The target is the PTS EIIA type-4 domain-containing protein, from bacteria.

Target sequence: MRYLILVSHGTFAPGLHNAVGMMAGADRQDIRSTSLLDGMAVDTYRKAFTDLVADVTAEDEILLFADIIGGSPLTTALDVLTEKGLLPHTKAIGGMNLPLVLTAAFADADTPLEQVAAEIMEDGRTQLRPFDLETSEEDDI

Starting binder sequence: QSWAEFALEIIFRQMRRLTKSFEKEYANAGGEEKERALARYRRAMRRYERKAEGVVERYEEWLRRQ

This is the structural model for those sequences.
Amino acid sequence: MRYLILVSHGTFAPGLHNAVGMMAGADRQDIRSTSLLDGMAVDTYRKAFTDLVADVTAEDEILLFADIIGGSPLTTALDVLTEKGLLPHTKAIGGMNLPLVLTAAFADADTPLEQVAAEIMEDGRTQLRPFDLETSEEDDI
Amino acid sequence: QSWAEFALEIIFRQMRRLTKSFEKEYANAGGEEKERALARYRRAMRRYERKAEGVVERYEEWLRRQ
């Protein structure tokens, strides 16, 4: 099974998870999130993440999404996955946004993990752009 | 512009990527490989169609709650 796991500082990951659920289905067991909340000890977060992936095995694949590269939510999650022997089955992406994660949520299960990672990066990046308040010479959306 | 239109655009783009990949595989395949490539393509397209139907259904339900 392929899991989409969202982690962040604060309530960003749960908030993004909620928006993805609204569009892609609210009760998907393959989409999960947890947070390092303000004032939360890193050990508390580590335990929450460990519990979140307790049923994930080397038969599974993981897309791990984080708010920022190098923050404790991401690096602690990667440490846990390494300890469980799951890191070889994991693709991690920082700077997550709704188009990135939503594209991953719709990806076909038979599409190889590496290809999914490339496609969602393209979609996530192309949606990060200024809103054009003026009509262009191209057709309006 | 509805969130359903945005979600459908993602699904349709994935379907176009799949079709392009299939066309390349099919052109380079012979005999039994052509039949297997077509069967995989049809199954994946049916899965995308169900995902698109799901988006429409969730959007319609959301509208009824407004």

All structures and binding changes described here are computational predictions, not measurements.

## Candidate 1: positions 10 and 48

With phenylalanine in place of Ile10 in the binder's first helix and valine in place of Tyr48 in its second, the design ranks far lower. Ile10 lies against the target's Leu102, Thr103 and Phe106. The larger ring also reaches Pro99, but binder Phe6 loses that contact, and binder Gln14 loses its hydrogen bond to the target's Thr103 backbone. Valine gives up Tyr48's hydrogen bond to the backbone of target Asp108. Either crowding or the missing bond could be responsible.

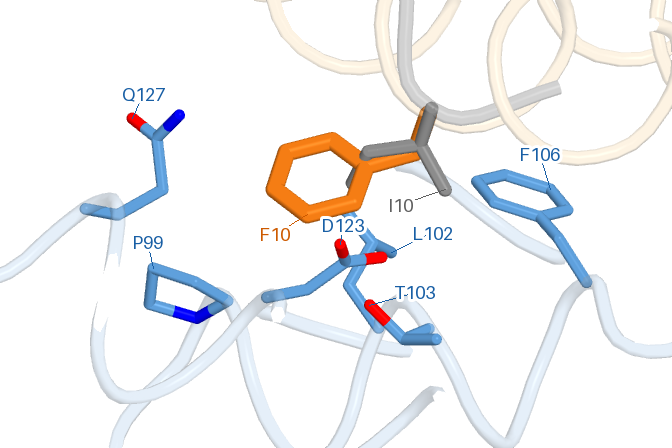
Phenylalanine in place of Ile10 near target Pro99, Leu102, Thr103 and Phe106, with the old side chain gray, the new one orange and target residues blue. Only one of the repeated predictions is pictured each time, with dashes for its possible hydrogen bonds; the text goes by what most predictions agree on, which may be fewer bonds.

## Candidate 2: positions 17 and 48

Asparagine in place of Arg17, in the first helix, and leucine in place of Tyr48 make a poorer predicted binder. Arg17 forms salt bridges with the target's Glu122 and Asp123, whereas short, neutral asparagine only grazes Glu119. Leucine lacks tyrosine's hydroxyl and loses contact with target Asp108.

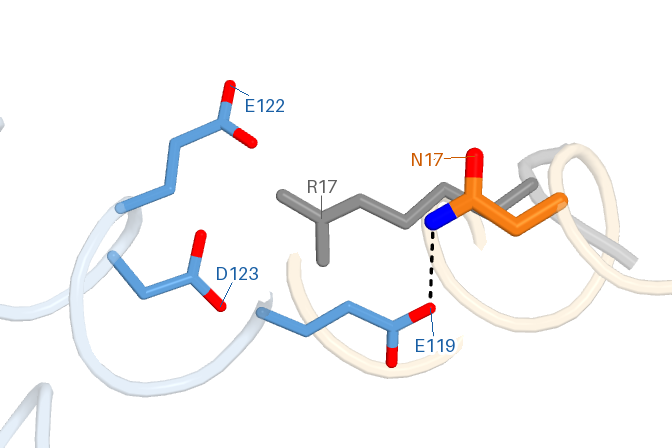
Asparagine in place of Arg17, with target Glu119, Glu122 and Asp123.

## Candidate 3: positions 10 and 42

Threonine in place of Ile10, together with glutamine in place of Arg42 in the second helix, is predicted to improve binding. Threonine leaves target Leu102 but still meets Thr103 and Phe106, while binder Gln14 shifts its hydrogen bond to target Glu119. Position 42 has no lasting target contact. A smaller residue at 10 may let the helix settle more comfortably, though neither swap is tested alone. This becomes the parent sequence.

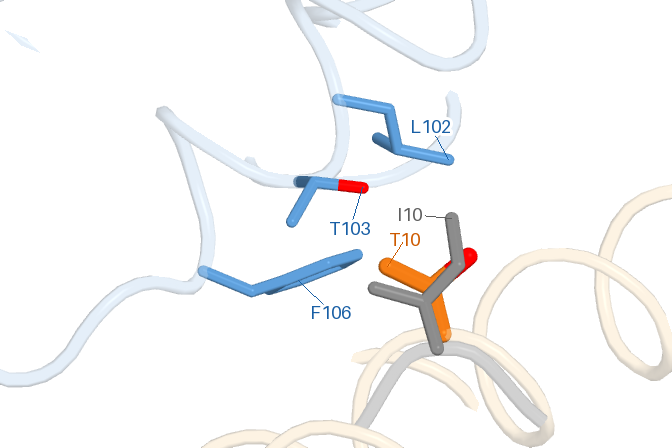
Threonine in place of Ile10, with target Leu102, Thr103 and Phe106.

## Candidate 4: positions 13 and 55

Aspartate in place of Arg13 (first helix) and glutamine in place of Val55 (second helix) rank far lower. No reliable bound arrangement emerges, so only the parent sequence offers clues. There, Arg13 pairs with target Asp123, which an aspartate should repel, and Val55 gives target Phe106 a nonpolar surface that glutamine would make more polar.

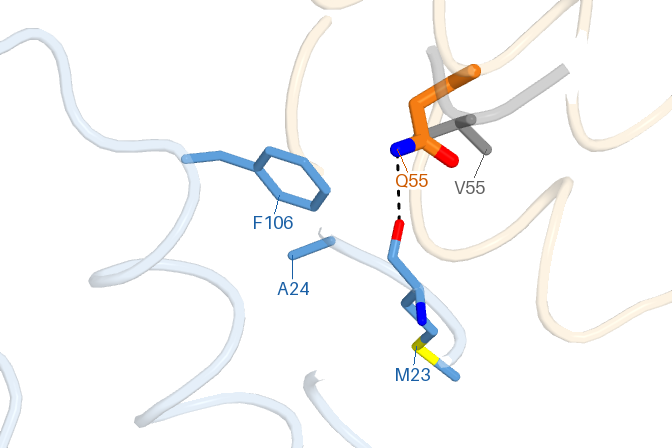
Glutamine in place of Val55, with target Met23, Ala24 and Phe106.

## Candidate 5: positions 7, 10 and 47

Proline in place of Ala7, tyrosine in place of Thr10 and leucine in place of Arg47 give a much poorer predicted binder. Its placement is uncertain. Proline may distort the first helix where Ala7 meets target Met23 and Phe106, and tyrosine adds bulk close by. In the second helix, leucine cannot replace Arg47's salt bridges to target Asp108 and Asp110.

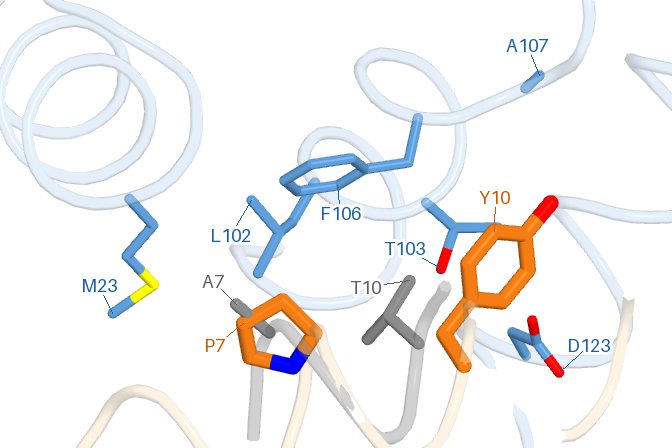
Tyrosine in place of Thr10 and proline in place of Ala7, with target Met23, Leu102, Thr103 and Phe106.

## Candidate 6: positions 6 and 10

The first helix takes asparagine in place of Phe6 and phenylalanine in place of Thr10, and the modelled interface deteriorates sharply. Phe6 covers the target's Pro99, Leu102 and Gln127, and asparagine holds none of them. Phe10 reaches Pro99 and Leu102, evidently without compensating. Aromatic residues at 10 keep accompanying large losses, though always alongside other swaps.

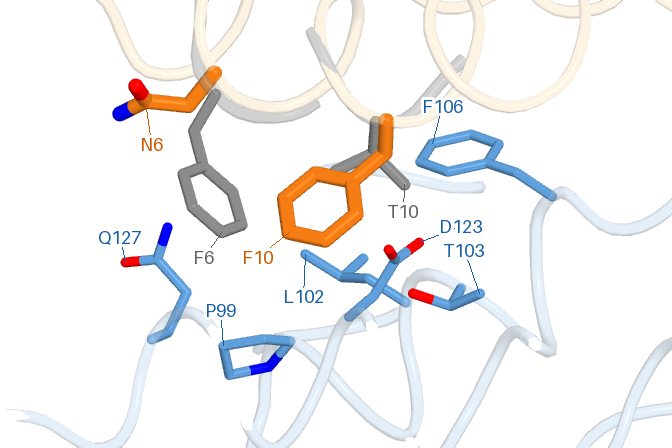
Phenylalanine in place of Thr10 and asparagine in place of Phe6, with target Pro99, Leu102, Phe106 and Gln127.

## Candidate 7: positions 17, 48 and 58

Glutamine in place of Arg17, phenylalanine in place of Tyr48 and alanine in place of Arg58 are far inferior by the score. Glutamine forfeits the salt bridges, and phenylalanine still touches target Asp108 but cannot hydrogen-bond to it. In the second helix, Arg58 lies along target Met23, Ala24 and Gly25 and bonds to the Met23 backbone, a reach that alanine lacks.

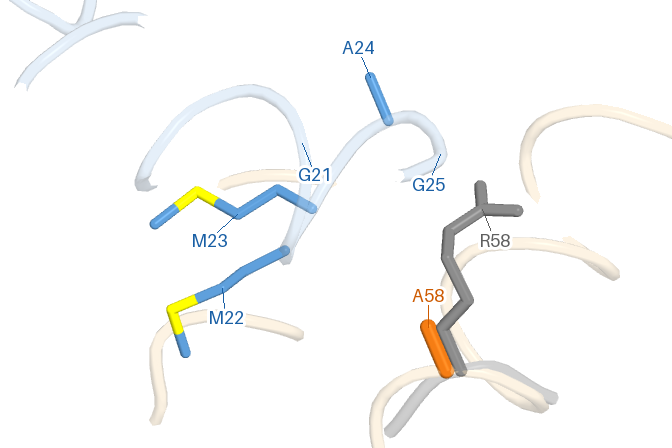
Alanine in place of Arg58, with target Met22, Met23, Ala24 and Gly25.

## Candidate 8: positions 14 and 44

With leucine in place of Gln14 (first helix) and glutamate in place of Ala44 (second helix), the ranking is essentially unchanged. Leucine trades the hydrogen bond to target Glu119 for nonpolar contact with Phe106 and Ala107, while keeping Thr103. Glutamate brings negative charge near target Asp108 and Asp110. A gain and a penalty may cancel, and the parent sequence stays.

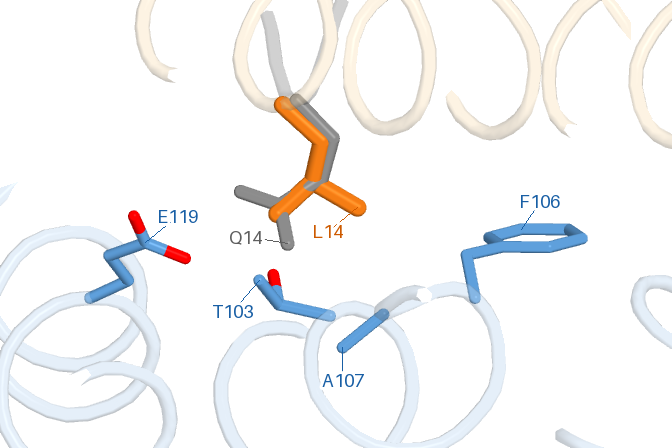
Leucine in place of Gln14, with target Thr103, Phe106, Ala107 and Glu119.

## Candidate 9: positions 17 and 48

Methionine in place of Arg17 and tryptophan in place of Tyr48 are predicted to impair binding severely. Tryptophan hydrogen-bonds to target Asp108 and reaches Phe106 and Ala107, but binder Lys51 loses its bond to the Ala107 backbone. Methionine keeps contact with target Glu119 yet forms no salt bridges, suggesting that length without charge is insufficient here.

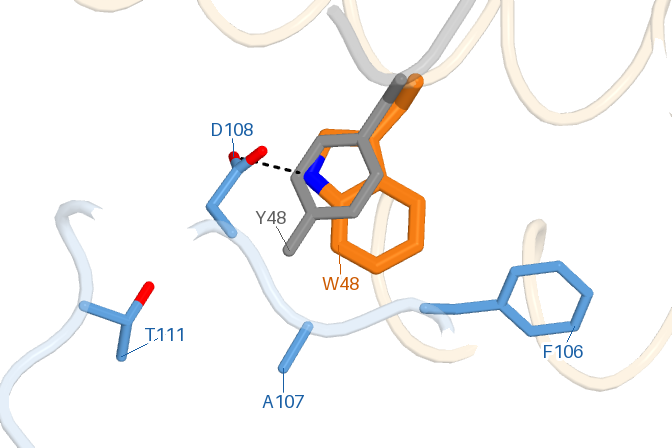
Tryptophan in place of Tyr48, with target Phe106, Ala107, Asp108 and Thr111.

## Candidate 10: positions 51 and 55

Valine in place of Lys51 and tryptophan in place of Val55, both in the second helix, rank far lower. The binder has no dependable position on the target. Valine cannot supply lysine's hydrogen bonds to the backbone of target Phe106 and Ala107, and tryptophan may be too large for the space beside Phe106.

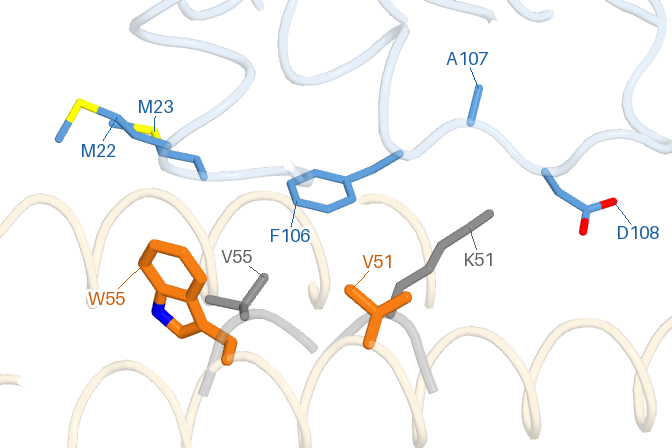
Valine in place of Lys51 and tryptophan in place of Val55, with target Met23, Phe106 and Ala107.

## Candidate 11: positions 11, 13 and 14

The first helix receives methionine in place of Ile11, glutamate in place of Arg13 and methionine in place of Gln14, making a far poorer predicted binder. Met11 preserves contact with target Phe106, and Met14 sits much as leucine does. Charge reversal is the likeliest cause: Glu13 cannot pair with target Asp123, and binder Arg17 also loses its bridge to Glu122.

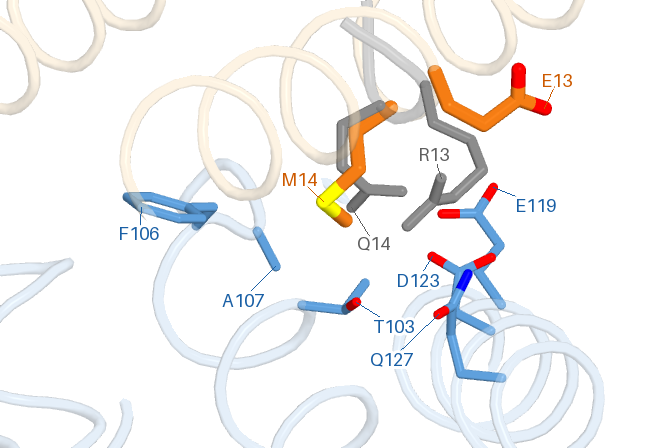
Methionine in place of Gln14 and glutamate in place of Arg13, with target Thr103, Phe106, Glu119 and Asp123.

## Candidate 12: positions 3 and 11

With arginine in place of Trp3 and threonine in place of Ile11, the modelled interface deteriorates greatly. How this candidate would dock is unclear. Both swaps put polar groups where the first helix presents hydrophobic ones: Trp3 rests against target Met22 and Met23, and Ile11 against Phe106.

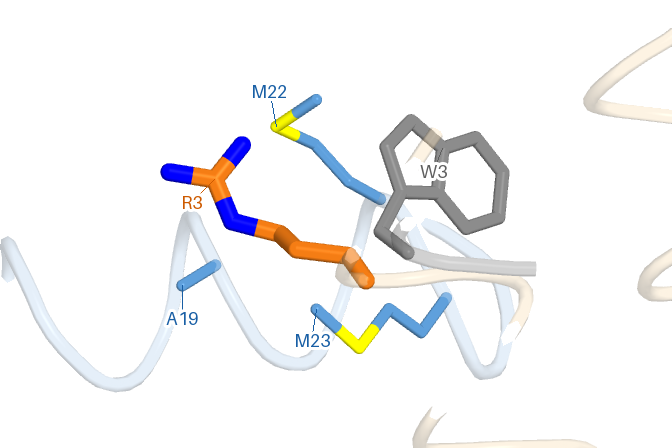
Arginine in place of Trp3, laid onto the parent sequence's pose, with target Ala19, Met22 and Met23.

## Candidate 13: positions 12 and 14

Asparagine in place of Phe12 and leucine in place of Gln14, both in the first helix, rank higher. Leucine again meets target Thr103, Phe106 and Ala107, this time without Glu44 in the binder. That fits the cancellation proposed for candidate 8, although Asn12, which makes no lasting target contact, could contribute indirectly. Both swaps enter the parent sequence.

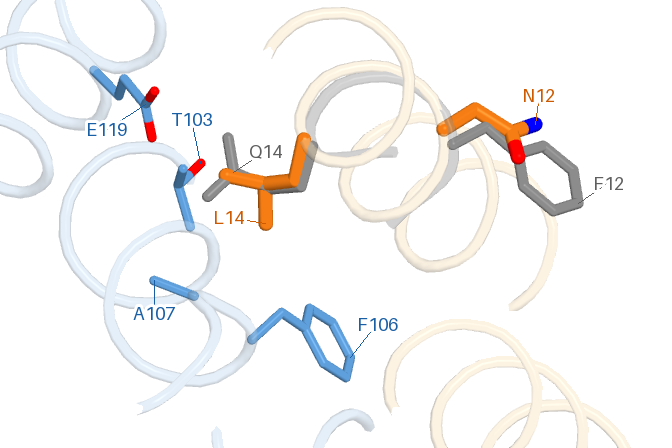
Leucine in place of Gln14, from the candidate that also has asparagine in place of Phe12, with target Thr103, Phe106, Ala107 and Glu119.

## Candidate 14: positions 4 and 6

Glutamate in place of Ala4 and tyrosine in place of Phe6 leave predicted binding about the same. Position 4, early in the first helix, stays clear of the target. Tyrosine covers target Pro99, Leu102 and Gln127 as phenylalanine does, with no hydrogen bond from its hydroxyl. Neither swap is kept.

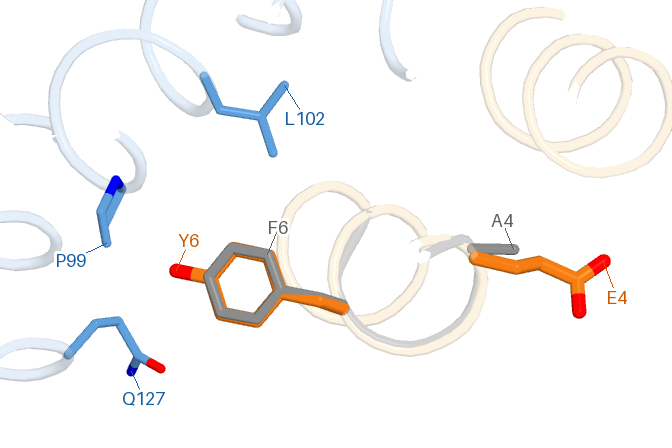
Tyrosine in place of Phe6 and glutamate in place of Ala4, with target Pro99, Leu102 and Gln127.

## Candidate 15: positions 14, 44 and 47

Tyrosine in place of Leu14, threonine in place of Ala44 and aspartate in place of Arg47 are markedly inferior by the score. Tyrosine retains leucine's contacts and bonds to the target's Thr103 backbone, while threonine touches Asp108. However, Asp47 replaces salt bridges with a like charge beside target Asp108, and binder Tyr48 loses its hold there. Repulsion plausibly outweighs the added contacts.

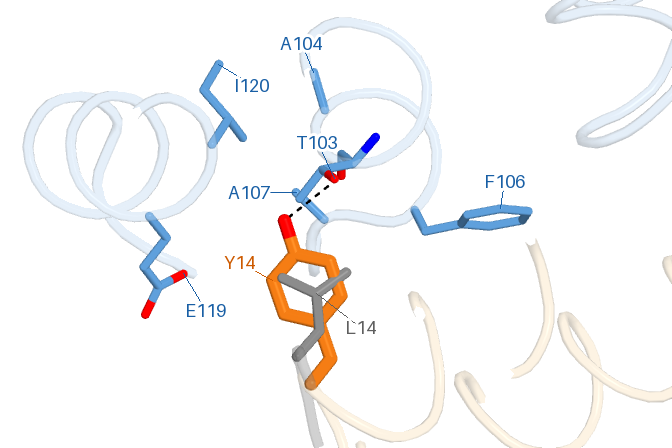
Tyrosine in place of Leu14, with target Thr103, Phe106, Ala107 and Glu119.

## Candidate 16: positions 41 and 61

Histidine in place of Tyr41 and alanine in place of Glu61 rank about level with the parent sequence. These second-helix positions engage the target neither before nor after, and the swaps are dropped.

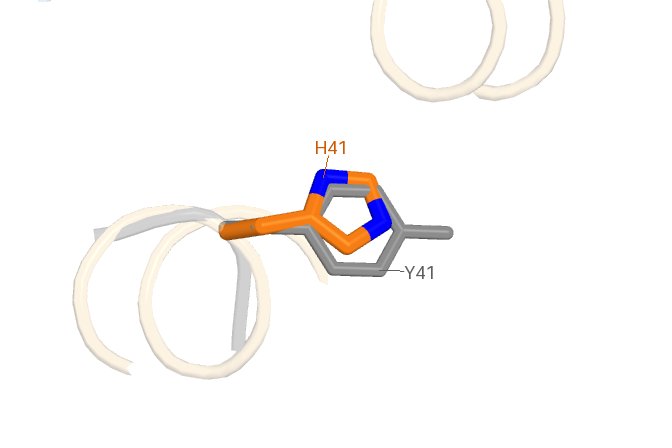
Histidine in place of Tyr41, with no target residue close enough to draw.

## Candidate 17: positions 1 and 40

The score hardly moves with methionine in place of Gln1 and lysine in place of Arg40. Neither the binder's amino terminus nor this second-helix position holds the target, and the parent sequence stands.

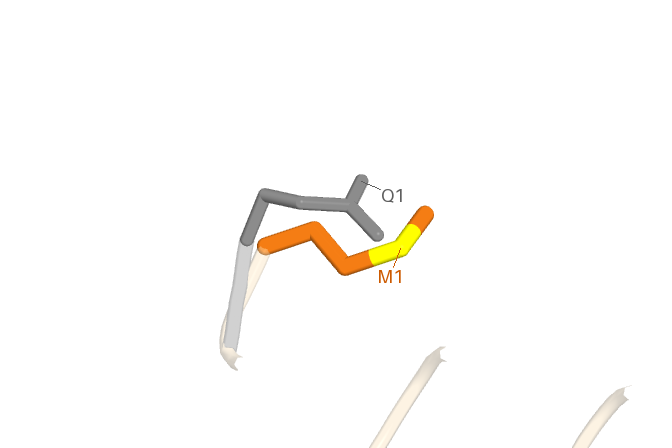
Methionine in place of Gln1, with no target residue close enough to draw.

## Candidate 18: positions 6, 21 and 52

With tyrosine in place of Phe6, glutamine in place of Ser21 and lysine in place of Ala52, the modelled interface improves. Tyrosine now hydrogen-bonds to target Gln127, keeping Leu102 but leaving Pro99. Farther along the first helix, glutamine reaches target Gln115 with a hydrogen bond that the shorter serine does not make. Lys52, in the second helix, has no lasting target contact. Since Tyr6 brings no gain in candidate 14, Gln21 is an attractive explanation, but it is not isolated.

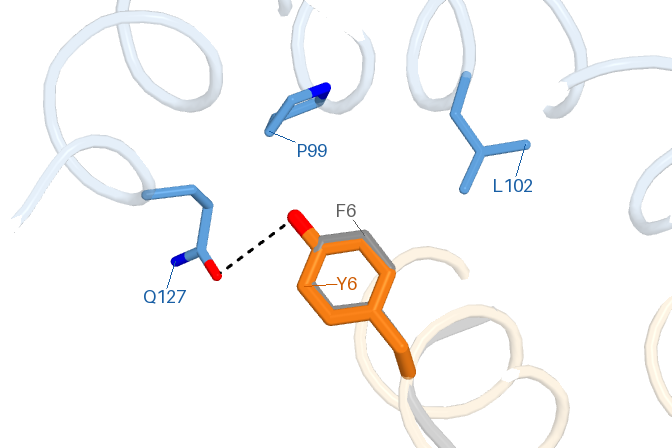
Tyrosine in place of Phe6, with target Pro99, Leu102 and Gln127.

Candidate 18 is the best design overall and ranks far higher than the start, with a confidently predicted interface. It carries Tyr6, Thr10, Asn12, Leu14, Gln21, Gln42 and Lys52.

Final binder sequence: QSWAEYALETINRLMRRLTKQFEKEYANAGGEEKERALARYQRAMRRYERKKEGVVERYEEWLRRQ

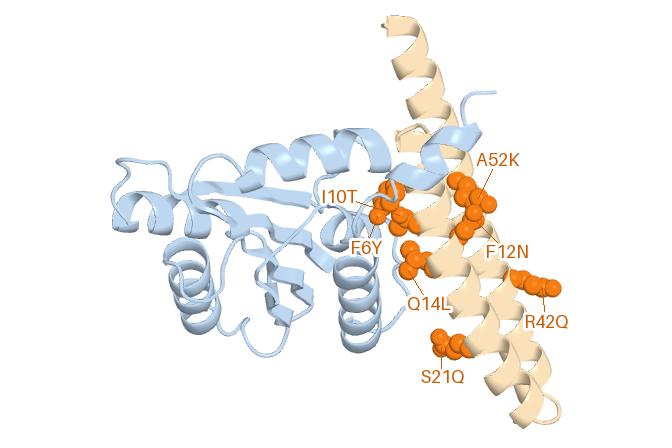
The final complex, with the target pale blue, the binder pale orange and side chains that differ from the start as orange spheres.

## What the predictions favor

Because the swaps come in groups, these preferences are inferences. Around target Phe106, the predictions favor small or aliphatic binder residues: Ala7, Thr10, Ile11, Leu14 and Val55. Larger rings suit binder positions 3 and 62, with tryptophan against the target's Met22 region, and position 6, with phenylalanine or tyrosine against target Leu102 and Gln127.

The target's acidic patches call for positive charge: binder Arg13 and Arg17 for Glu122 and Asp123, and binder Arg47 for Asp108 and Asp110. Binder Tyr48, Lys51 and Arg58 donate hydrogen bonds to the target's backbone, and Gln21 may help by reaching target Gln115.

In the binder, the predictions disfavor acidic residues at 13 or 47, neutral ones at 17, aromatic bulk at 10 or 55, proline at 7, and the loss of hydrogen-bond donors at 48, 51 or 58.